Scientist: The target is a Bacillus type II toxin-antitoxin system toxin of the PemK/MazF family.

Target sequence: MSPKPGEIYNAFFQYEDGSGGKYRPVLVMDVDSGLFIAVAIKVTTSKPKEGFTDPIHTSRLPIKDWKAAGLDKESYAQCSTFELFKYVDLKRYRGKLSSDDYEAIYNEYLKYTS

Starting binder: MPIRSEEDLEEFMRIAENAKDLSDEELRAAVRYMLDKYGSDPSRVPKKFRKLWSYLKIRFLELIRKRRRKQQ

Co-folded model of the target and the binder:
Amino acid sequence: MSPKPGEIYNAFFQYEDGSGGKYRPVLVMDVDSGLFIAVAIKVTTSKPKEGFTDPIHTSRLPIKDWKAAGLDKESYAQCSTFELFKYVDLKRYRGKLSSDDYEAIYNEYLKYTS
Amino acid sequence: MPIRSEEDLEEFMRIAENAKDLSDEELRAAVRYMLDKYGSDPSRVPKKFRKLWSYLKIRFLELIRKRRRKQQ
Repeated sequence: MSPKPGEIYNAFFQYEDGSGGKYRPVLVMDVDSGLFIAVAIKVTTSKPKEGFTDPIHTSRLPIKDWKAAGLDKESYAQCSTFELFKYVDLKRYRGKLSSDDYEAIYNEYLKYTS
Repeated sequence: MPIRSEEDLEEFMRIAENAKDLSDEELRAAVRYMLDKYGSDPSRVPKKFRKLWSYLKIRFLELIRKRRRKQQ
């Protein structure tokens, strides 16, 4: 398989406190096809909390066309939280973002580590 | 330098801690080694390597983005 930016897969993603994790939708933002490594951000159903200024809240953007992207409910991209995955650890293709959703989310994602 | 063992990774960590920049290929090798050995679950990474792993992930992301901009 050859994941591409904008695609959504199921993969194991740890909790923020490092106490464990769960399989959840992840959104591929970048790849190194020579190493078969993807960079993906967490997808969550938790709405961003209003009034907070820290990146965990301000970087959480809606996936407006979540149903067309293969998600089961209103979902958000946590643009500040990424992880590296081997291609083989991306388990189930869910779908891909609309162009408008991808552009908005990618632009926010670029603010972190650049 | 190729990363094939924990000893290689320890040497790599010492180089990084001395502010010596890693080459792009050394960085890619270290990241691949860490993913092959510990997977995508950071809790499996030994405590002594967790700061290094965090550093490597950030630098690797920067490398990918730089290469992607060049391709565009």

Every structure and binding outcome here is computed, not measured.

What happens with the binder mutations Leu61→Pro and Glu62→His, in helix 3?

Colleague: Predicted binding is improved, so this becomes the current lead. Pro61 keeps leucine's contacts with target Val39 and Thr113 but loses Phe82, while His62 brushes target Thr113. Proline usually strains a helix, and these contacts don't clearly explain the gain.

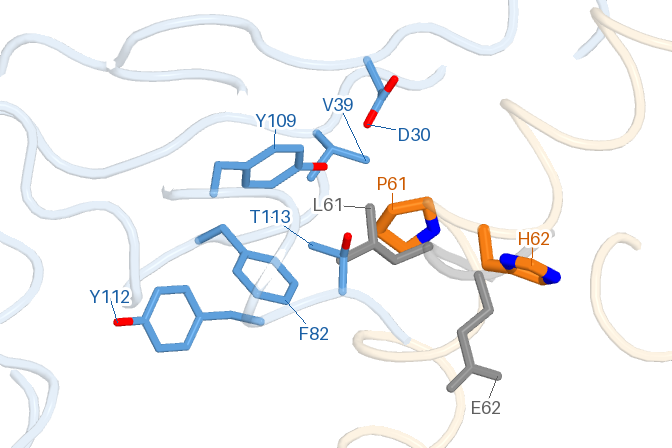
Leu61→Pro and Glu62→His near target Val39, Phe82 and Thr113, with old side chains gray, new ones orange and target residues blue. Here and below, any dashes link polar atoms that lie close in one sampled model; the discussion ignores those that don't recur across predictions.

Scientist: How about Arg32→Val, Ser40→Lys, Pro42→Ser and Phe60→Asn?

Colleague: Computed binding goes down sharply, with no reliable placement of the binder. Phe60 in helix 3 normally lies against target Leu35, Ile37 and Leu84, a greasy patch that probably suits asparagine poorly. Replacing Ser40, which hydrogen-bonds to target Asp89, could also contribute.

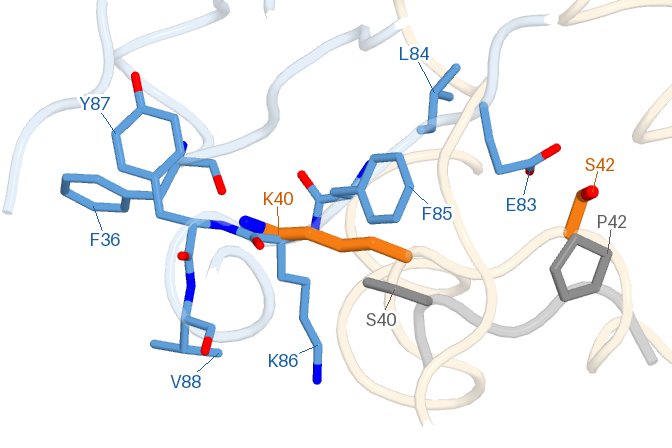
Ser40→Lys and Pro42→Ser, overlaid on the earlier pose, near target Glu83, Phe85 and Lys86.

Scientist: And Leu35→Ile in helix 2, with Ser43→Glu in the following loop?

Colleague: That design is far inferior by the score. Ile35 still meets target Ile37, Leu84 and Lys86, and Glu43 settles against target Gln14, but the loop loses contact with target Asp89 and Phe12. Isoleucine's branching or the added charge may disturb the local fit.

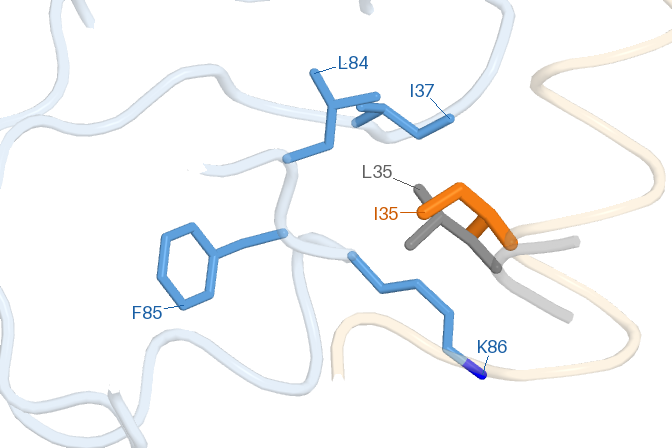
Leu35→Ile beside target Ile37, Leu84 and Lys86.

Scientist: What do His62→Gln and Arg68→Lys do in helix 3?

Colleague: Predicted binding is essentially unchanged, and the current lead stays. Gln62 hydrogen-bonds to the backbone of target Thr113, while Lys68 gives up arginine's faint contact with target Asp30 and Val31.

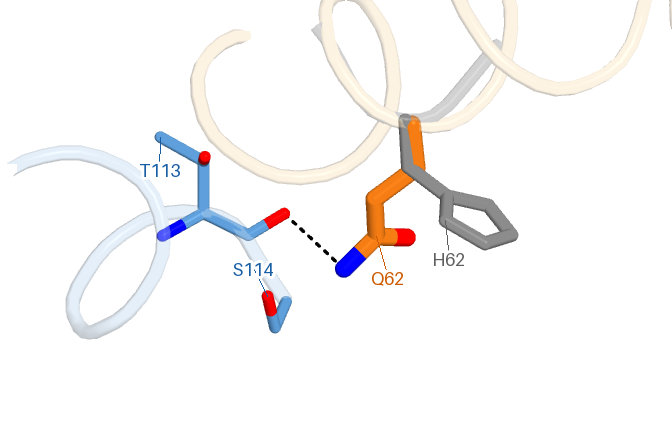
His62→Gln beside target Thr113 and Ser114.

Scientist: Suppose His62→Gln and Arg68→Lys come with Lys37→Glu and Lys66→Arg?

Colleague: The modelled interaction gets stronger, and all four are carried forward. Gln62 hydrogen-bonds to the backbones of target Thr113 and Ser114. Lys68 forms a salt bridge with target Asp30, which binder Arg65 loses. Neither Glu37 nor Arg66 has a steady target contact, yet adding them makes the difference, perhaps indirectly through charge or helix positioning.

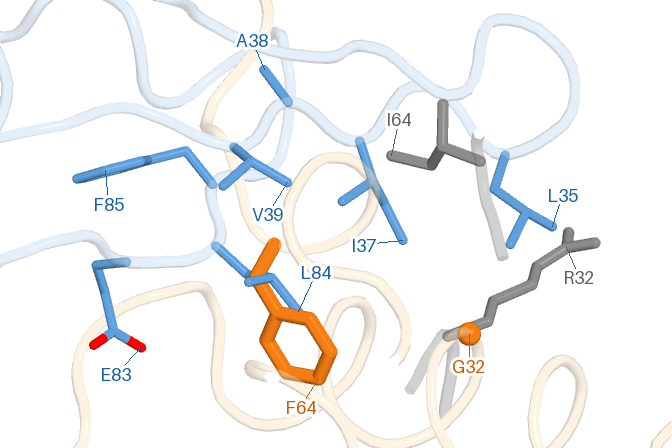
Ile64→Phe and Arg32→Gly, overlaid on the earlier pose, near target Leu35, Ile37 and Leu84.

Scientist: Before that design comes another, built on the Pro61 and His62 lead. How do Arg28→Pro, Val31→Ala, Arg32→Gly and Ile64→Phe fare?

Colleague: Predicted binding is greatly reduced, and no dependable complex emerges. Proline cannot make Arg28's salt bridge with target Asp32, and both proline and glycine may loosen helix 2. None is kept, so the design with Glu37, Gln62, Arg66 and Lys68 is the current lead.

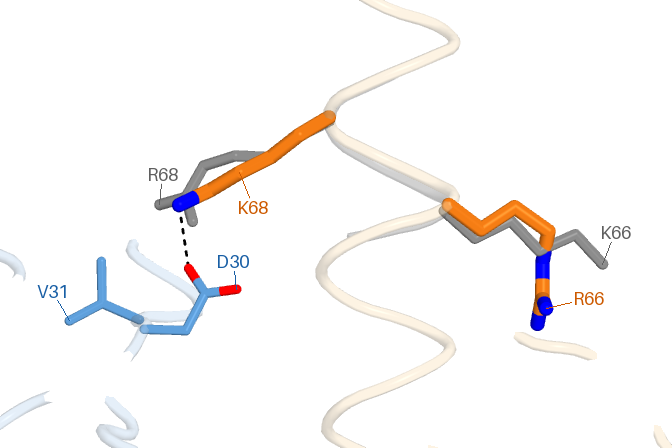
Arg68→Lys and Lys66→Arg, with target Asp30 and Val31.

Scientist: What about Arg32→Glu and Lys70→Glu?

Colleague: By the model, this is much less likely to bind, and its placement is uncertain. Beforehand, Arg32 rests on target Leu35 and Lys70 has no steady partner. Two charge reversals might be unfavorable near target Asp30 and Asp32, but neither can be blamed alone.

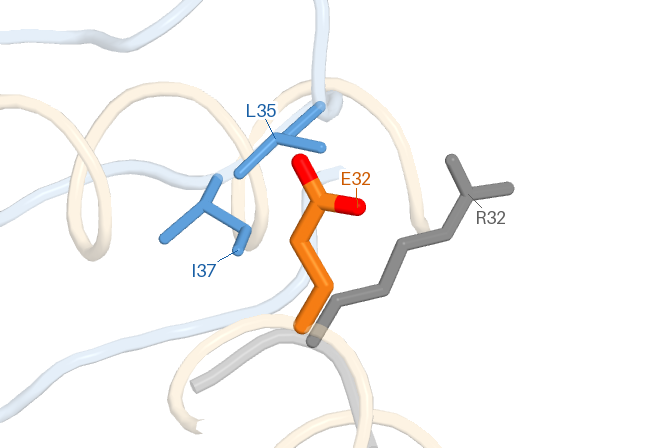
Arg32→Glu, overlaid on the earlier pose, near target Leu35 and Ile37.

Scientist: And Ile3→Val, Ile15→Lys, Ala16→Val and Ala29→Ser?

Colleague: Computed binding goes up, making this the current lead. These positions, in the opening loop and helices 1 and 2, make no steady target contact before or after. However, binder Arg32 gains a hydrogen bond to the backbone of target Leu35 and contacts with target Ile37 and Lys86, suggesting an indirect effect.

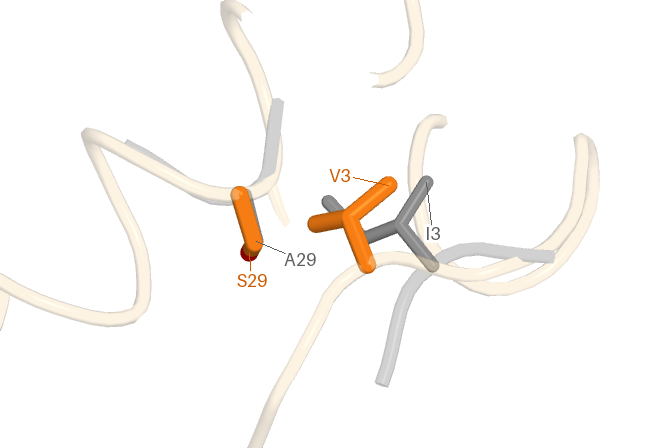
Ile3→Val and Ala29→Ser, with no target residue close enough to draw.

Scientist: How do Asp41→Asn in the loop and Pro61→Leu fare?

Colleague: The modelled interaction gets much weaker. Leu61 adds contacts with target Asp30 and Phe82, and Asn41 hydrogen-bonds to the backbone of target Gln14. But binder Gln62 loses its bond to target Thr113, and binder Ile64 leaves target Asp30. The new contacts may come at the expense of how helix 3 sits.

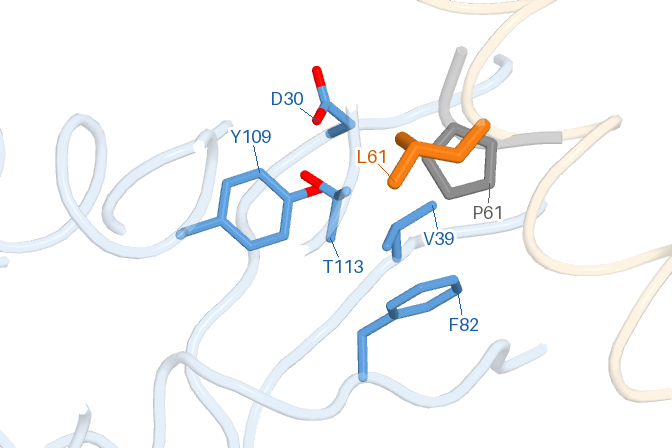
Pro61→Leu among target Asp30, Val39, Phe82 and Thr113.

Scientist: What of Arg32→Lys, Asp41→Asn, Trp53→Tyr and Pro61→Ile?

Colleague: It is inferior by the score. Lys32 lacks arginine's backbone bond to target Leu35, and Tyr53 trades packing against target Leu84 for a hydrogen bond with Glu83. Ile61 reaches target Phe82 while Gln62 again loses its bond to target Thr113, hinting that bulk at 61 displaces its neighbor.

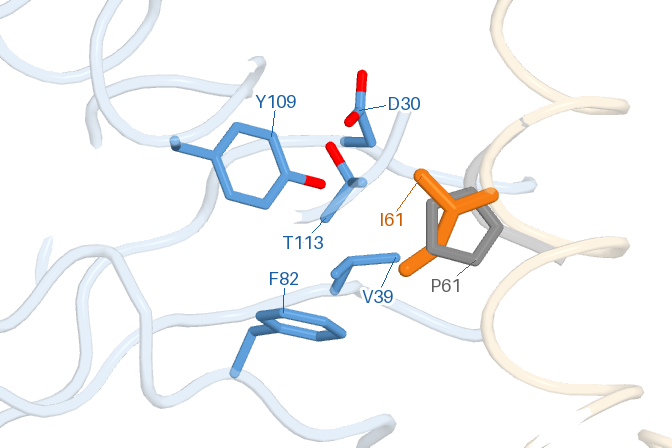
Pro61→Ile among target Val39, Phe82 and Thr113.

Scientist: And Arg32→Glu paired with Arg59→Lys?

Colleague: Computed binding holds about level, so neither is kept. Glu32 rests on target Leu35 without the backbone bond, and position 59 stays out of contact. Losing that bond may be offset by removing arginine's repulsion with target Lys86.

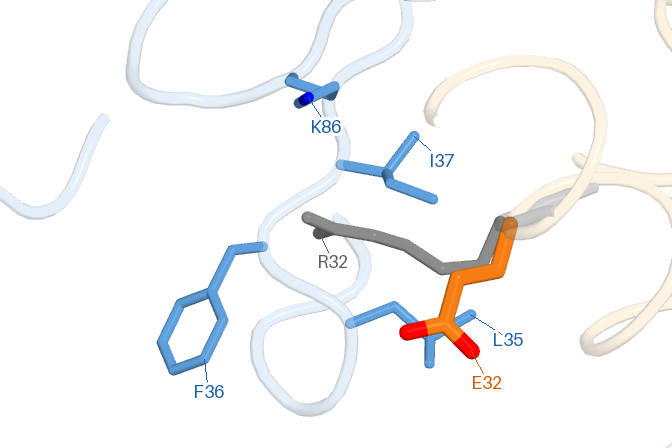
Arg32→Glu near target Leu35, Ile37 and Lys86.

Scientist: What follows from Arg28→Met, Ser40→Asn, Lys57→Leu and Phe60→Asn?

Colleague: Predicted binding is greatly reduced, with no trustworthy pose. The mutations remove the charges that pair with target Asp32 and Glu83, along with the ring covering the hydrophobic patch. They also replace the serine bonded to target Leu84's backbone. Any of these could matter.

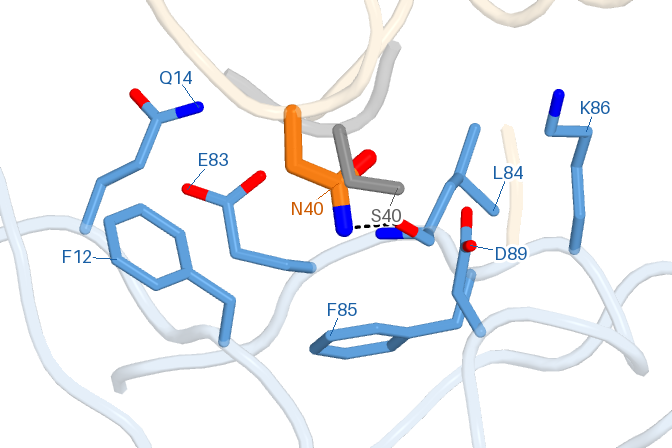
Ser40→Asn near target Leu84, Phe85 and Lys86.

Scientist: How about Leu35→Tyr, Lys57→Asn, Pro61→Trp and Arg65→Gln?

Colleague: By the score, it is far inferior. Trp61 and Gln65 find hydrogen bonds to target Tyr109 and Tyr106, respectively. But Asn57 cannot keep the salt bridge to target Glu83, and binder Arg32 loses its backbone bond. The new contacts apparently fail to compensate.

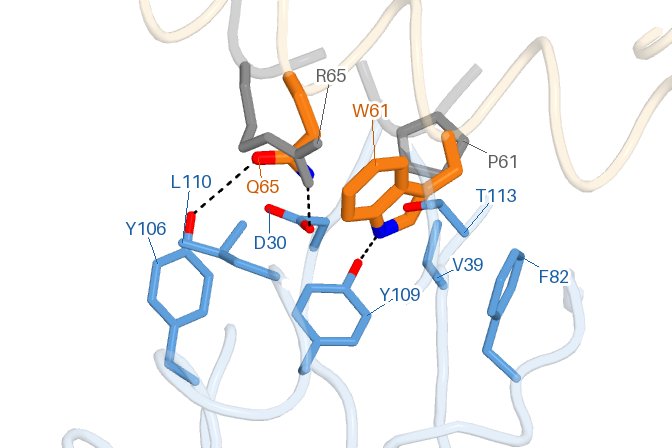
Pro61→Trp and Arg65→Gln near target Asp30, Tyr106, Tyr109 and Thr113.

Scientist: And Arg28→Gln, Arg32→Tyr, Leu35→Gln and Trp53→Leu?

Colleague: Computed binding goes down steeply, and the binder shifts. Gln28 and Tyr32 bond to the target backbone, but the salt bridge with target Asp32 disappears. Gln35 only grazes target Leu84 and Leu53 loses it, so poorer hydrophobic coverage probably contributes.

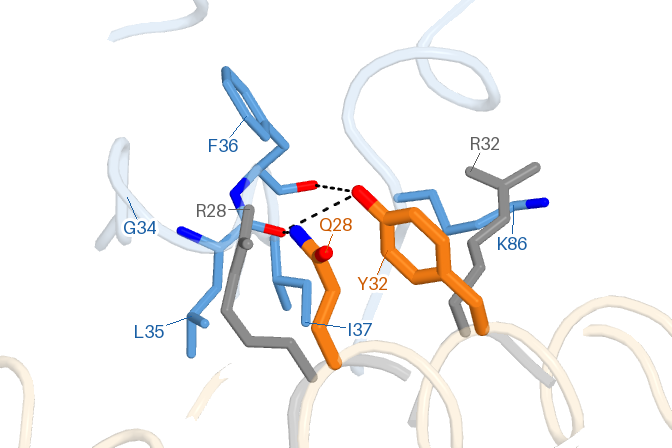
Arg32→Tyr and Arg28→Gln near target Leu35, Phe36 and Ile37, with the old binder overlaid on the new pose.

Scientist: What do Arg28→Glu, Val31→Leu, Tyr33→Ile and Ile64→Phe give?

Colleague: A design much less likely to bind, by the model, and without a settled pose. Glu28 would plausibly repel target Asp32, and phenylalanine may crowd isoleucine's place against target Asp30, Val31 and Asp32.

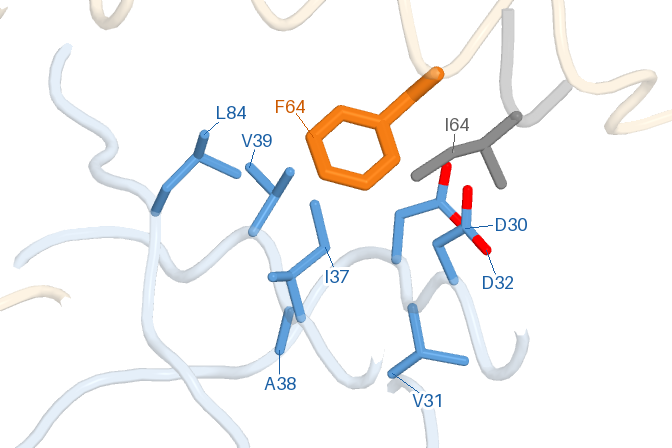
Ile64→Phe near target Asp30, Val31 and Asp32.

Scientist: What about Arg32→Glu with Leu63→Val?

Colleague: The modelled interaction stays about the same, and the current lead stands. Glu32 again rests on target Leu35, while position 63 has no steady partner. Salt bridges to target Lys86 and Asp30 vanish, perhaps balanced by added packing against target Leu84, Phe82 and Val39.

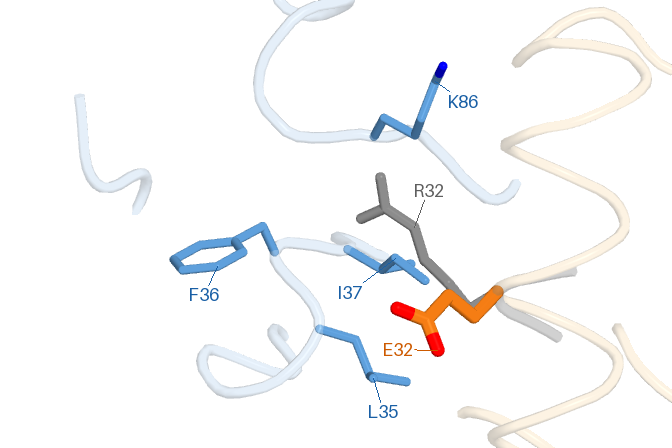
Arg32→Glu beside target Leu35, Ile37 and Lys86.

Scientist: And Lys15→Ile, Ser29→Glu, Ser54→Leu and Gln62→Ile?

Colleague: Predicted binding is sharply reduced. Leu54 gains contact with target Phe82, but isoleucine's side chain cannot make glutamine's hydrogen bonds to target Thr113 and Ser114. Binder Arg32 also loses contacts, so the cause may be shared.

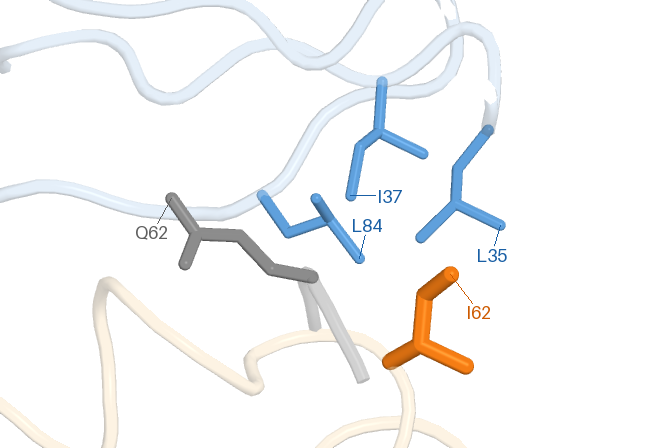
Gln62→Ile, with the old binder overlaid on the new pose and target Leu35, Ile37 and Leu84 drawn.

Scientist: Which design is best overall?

Colleague: The current lead, far superior to the start by the score. It carries Ile3→Val, Ile15→Lys, Ala16→Val, Ala29→Ser, Lys37→Glu, Leu61→Pro, Glu62→Gln, Lys66→Arg and Arg68→Lys.

Its sequence: MPVRSEEDLEEFMRKVENAKDLSDEELRSAVRYMLDEYGSDPSRVPKKFRKLWSYLKIRFPQLIRRRKRKQQ

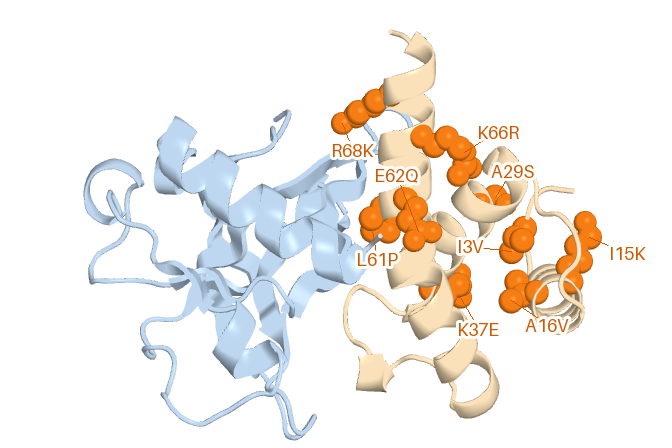
The whole final complex, with the target pale blue, the binder pale orange and side chains that differ from the start as orange spheres.

Scientist: What does this target want from a binder?

Colleague: The predictions favor hydrophobic side chains at binder Leu35, Trp53 and Phe60, covering the patch around target Leu84, with binder Ile64 against target Val31. They favor positive charges at binder 28, 57 and 68, facing target Asp32, Glu83 and Asp30, respectively. Binder Ser40, Gln62 and Arg65 supply hydrogen bonds to the target backbone, and compact Pro61 fits against target Val39 and Thr113. Position 32 can tolerate glutamate, depending on the rest of the sequence.

They disfavor designs that remove the charge at 28 or 57, put polar residues at 35 or 60, or add bulk at 61 or 64. Because the mutations come in groups, these preferences are inferences, and extra contacts alone do not ensure better predicted binding.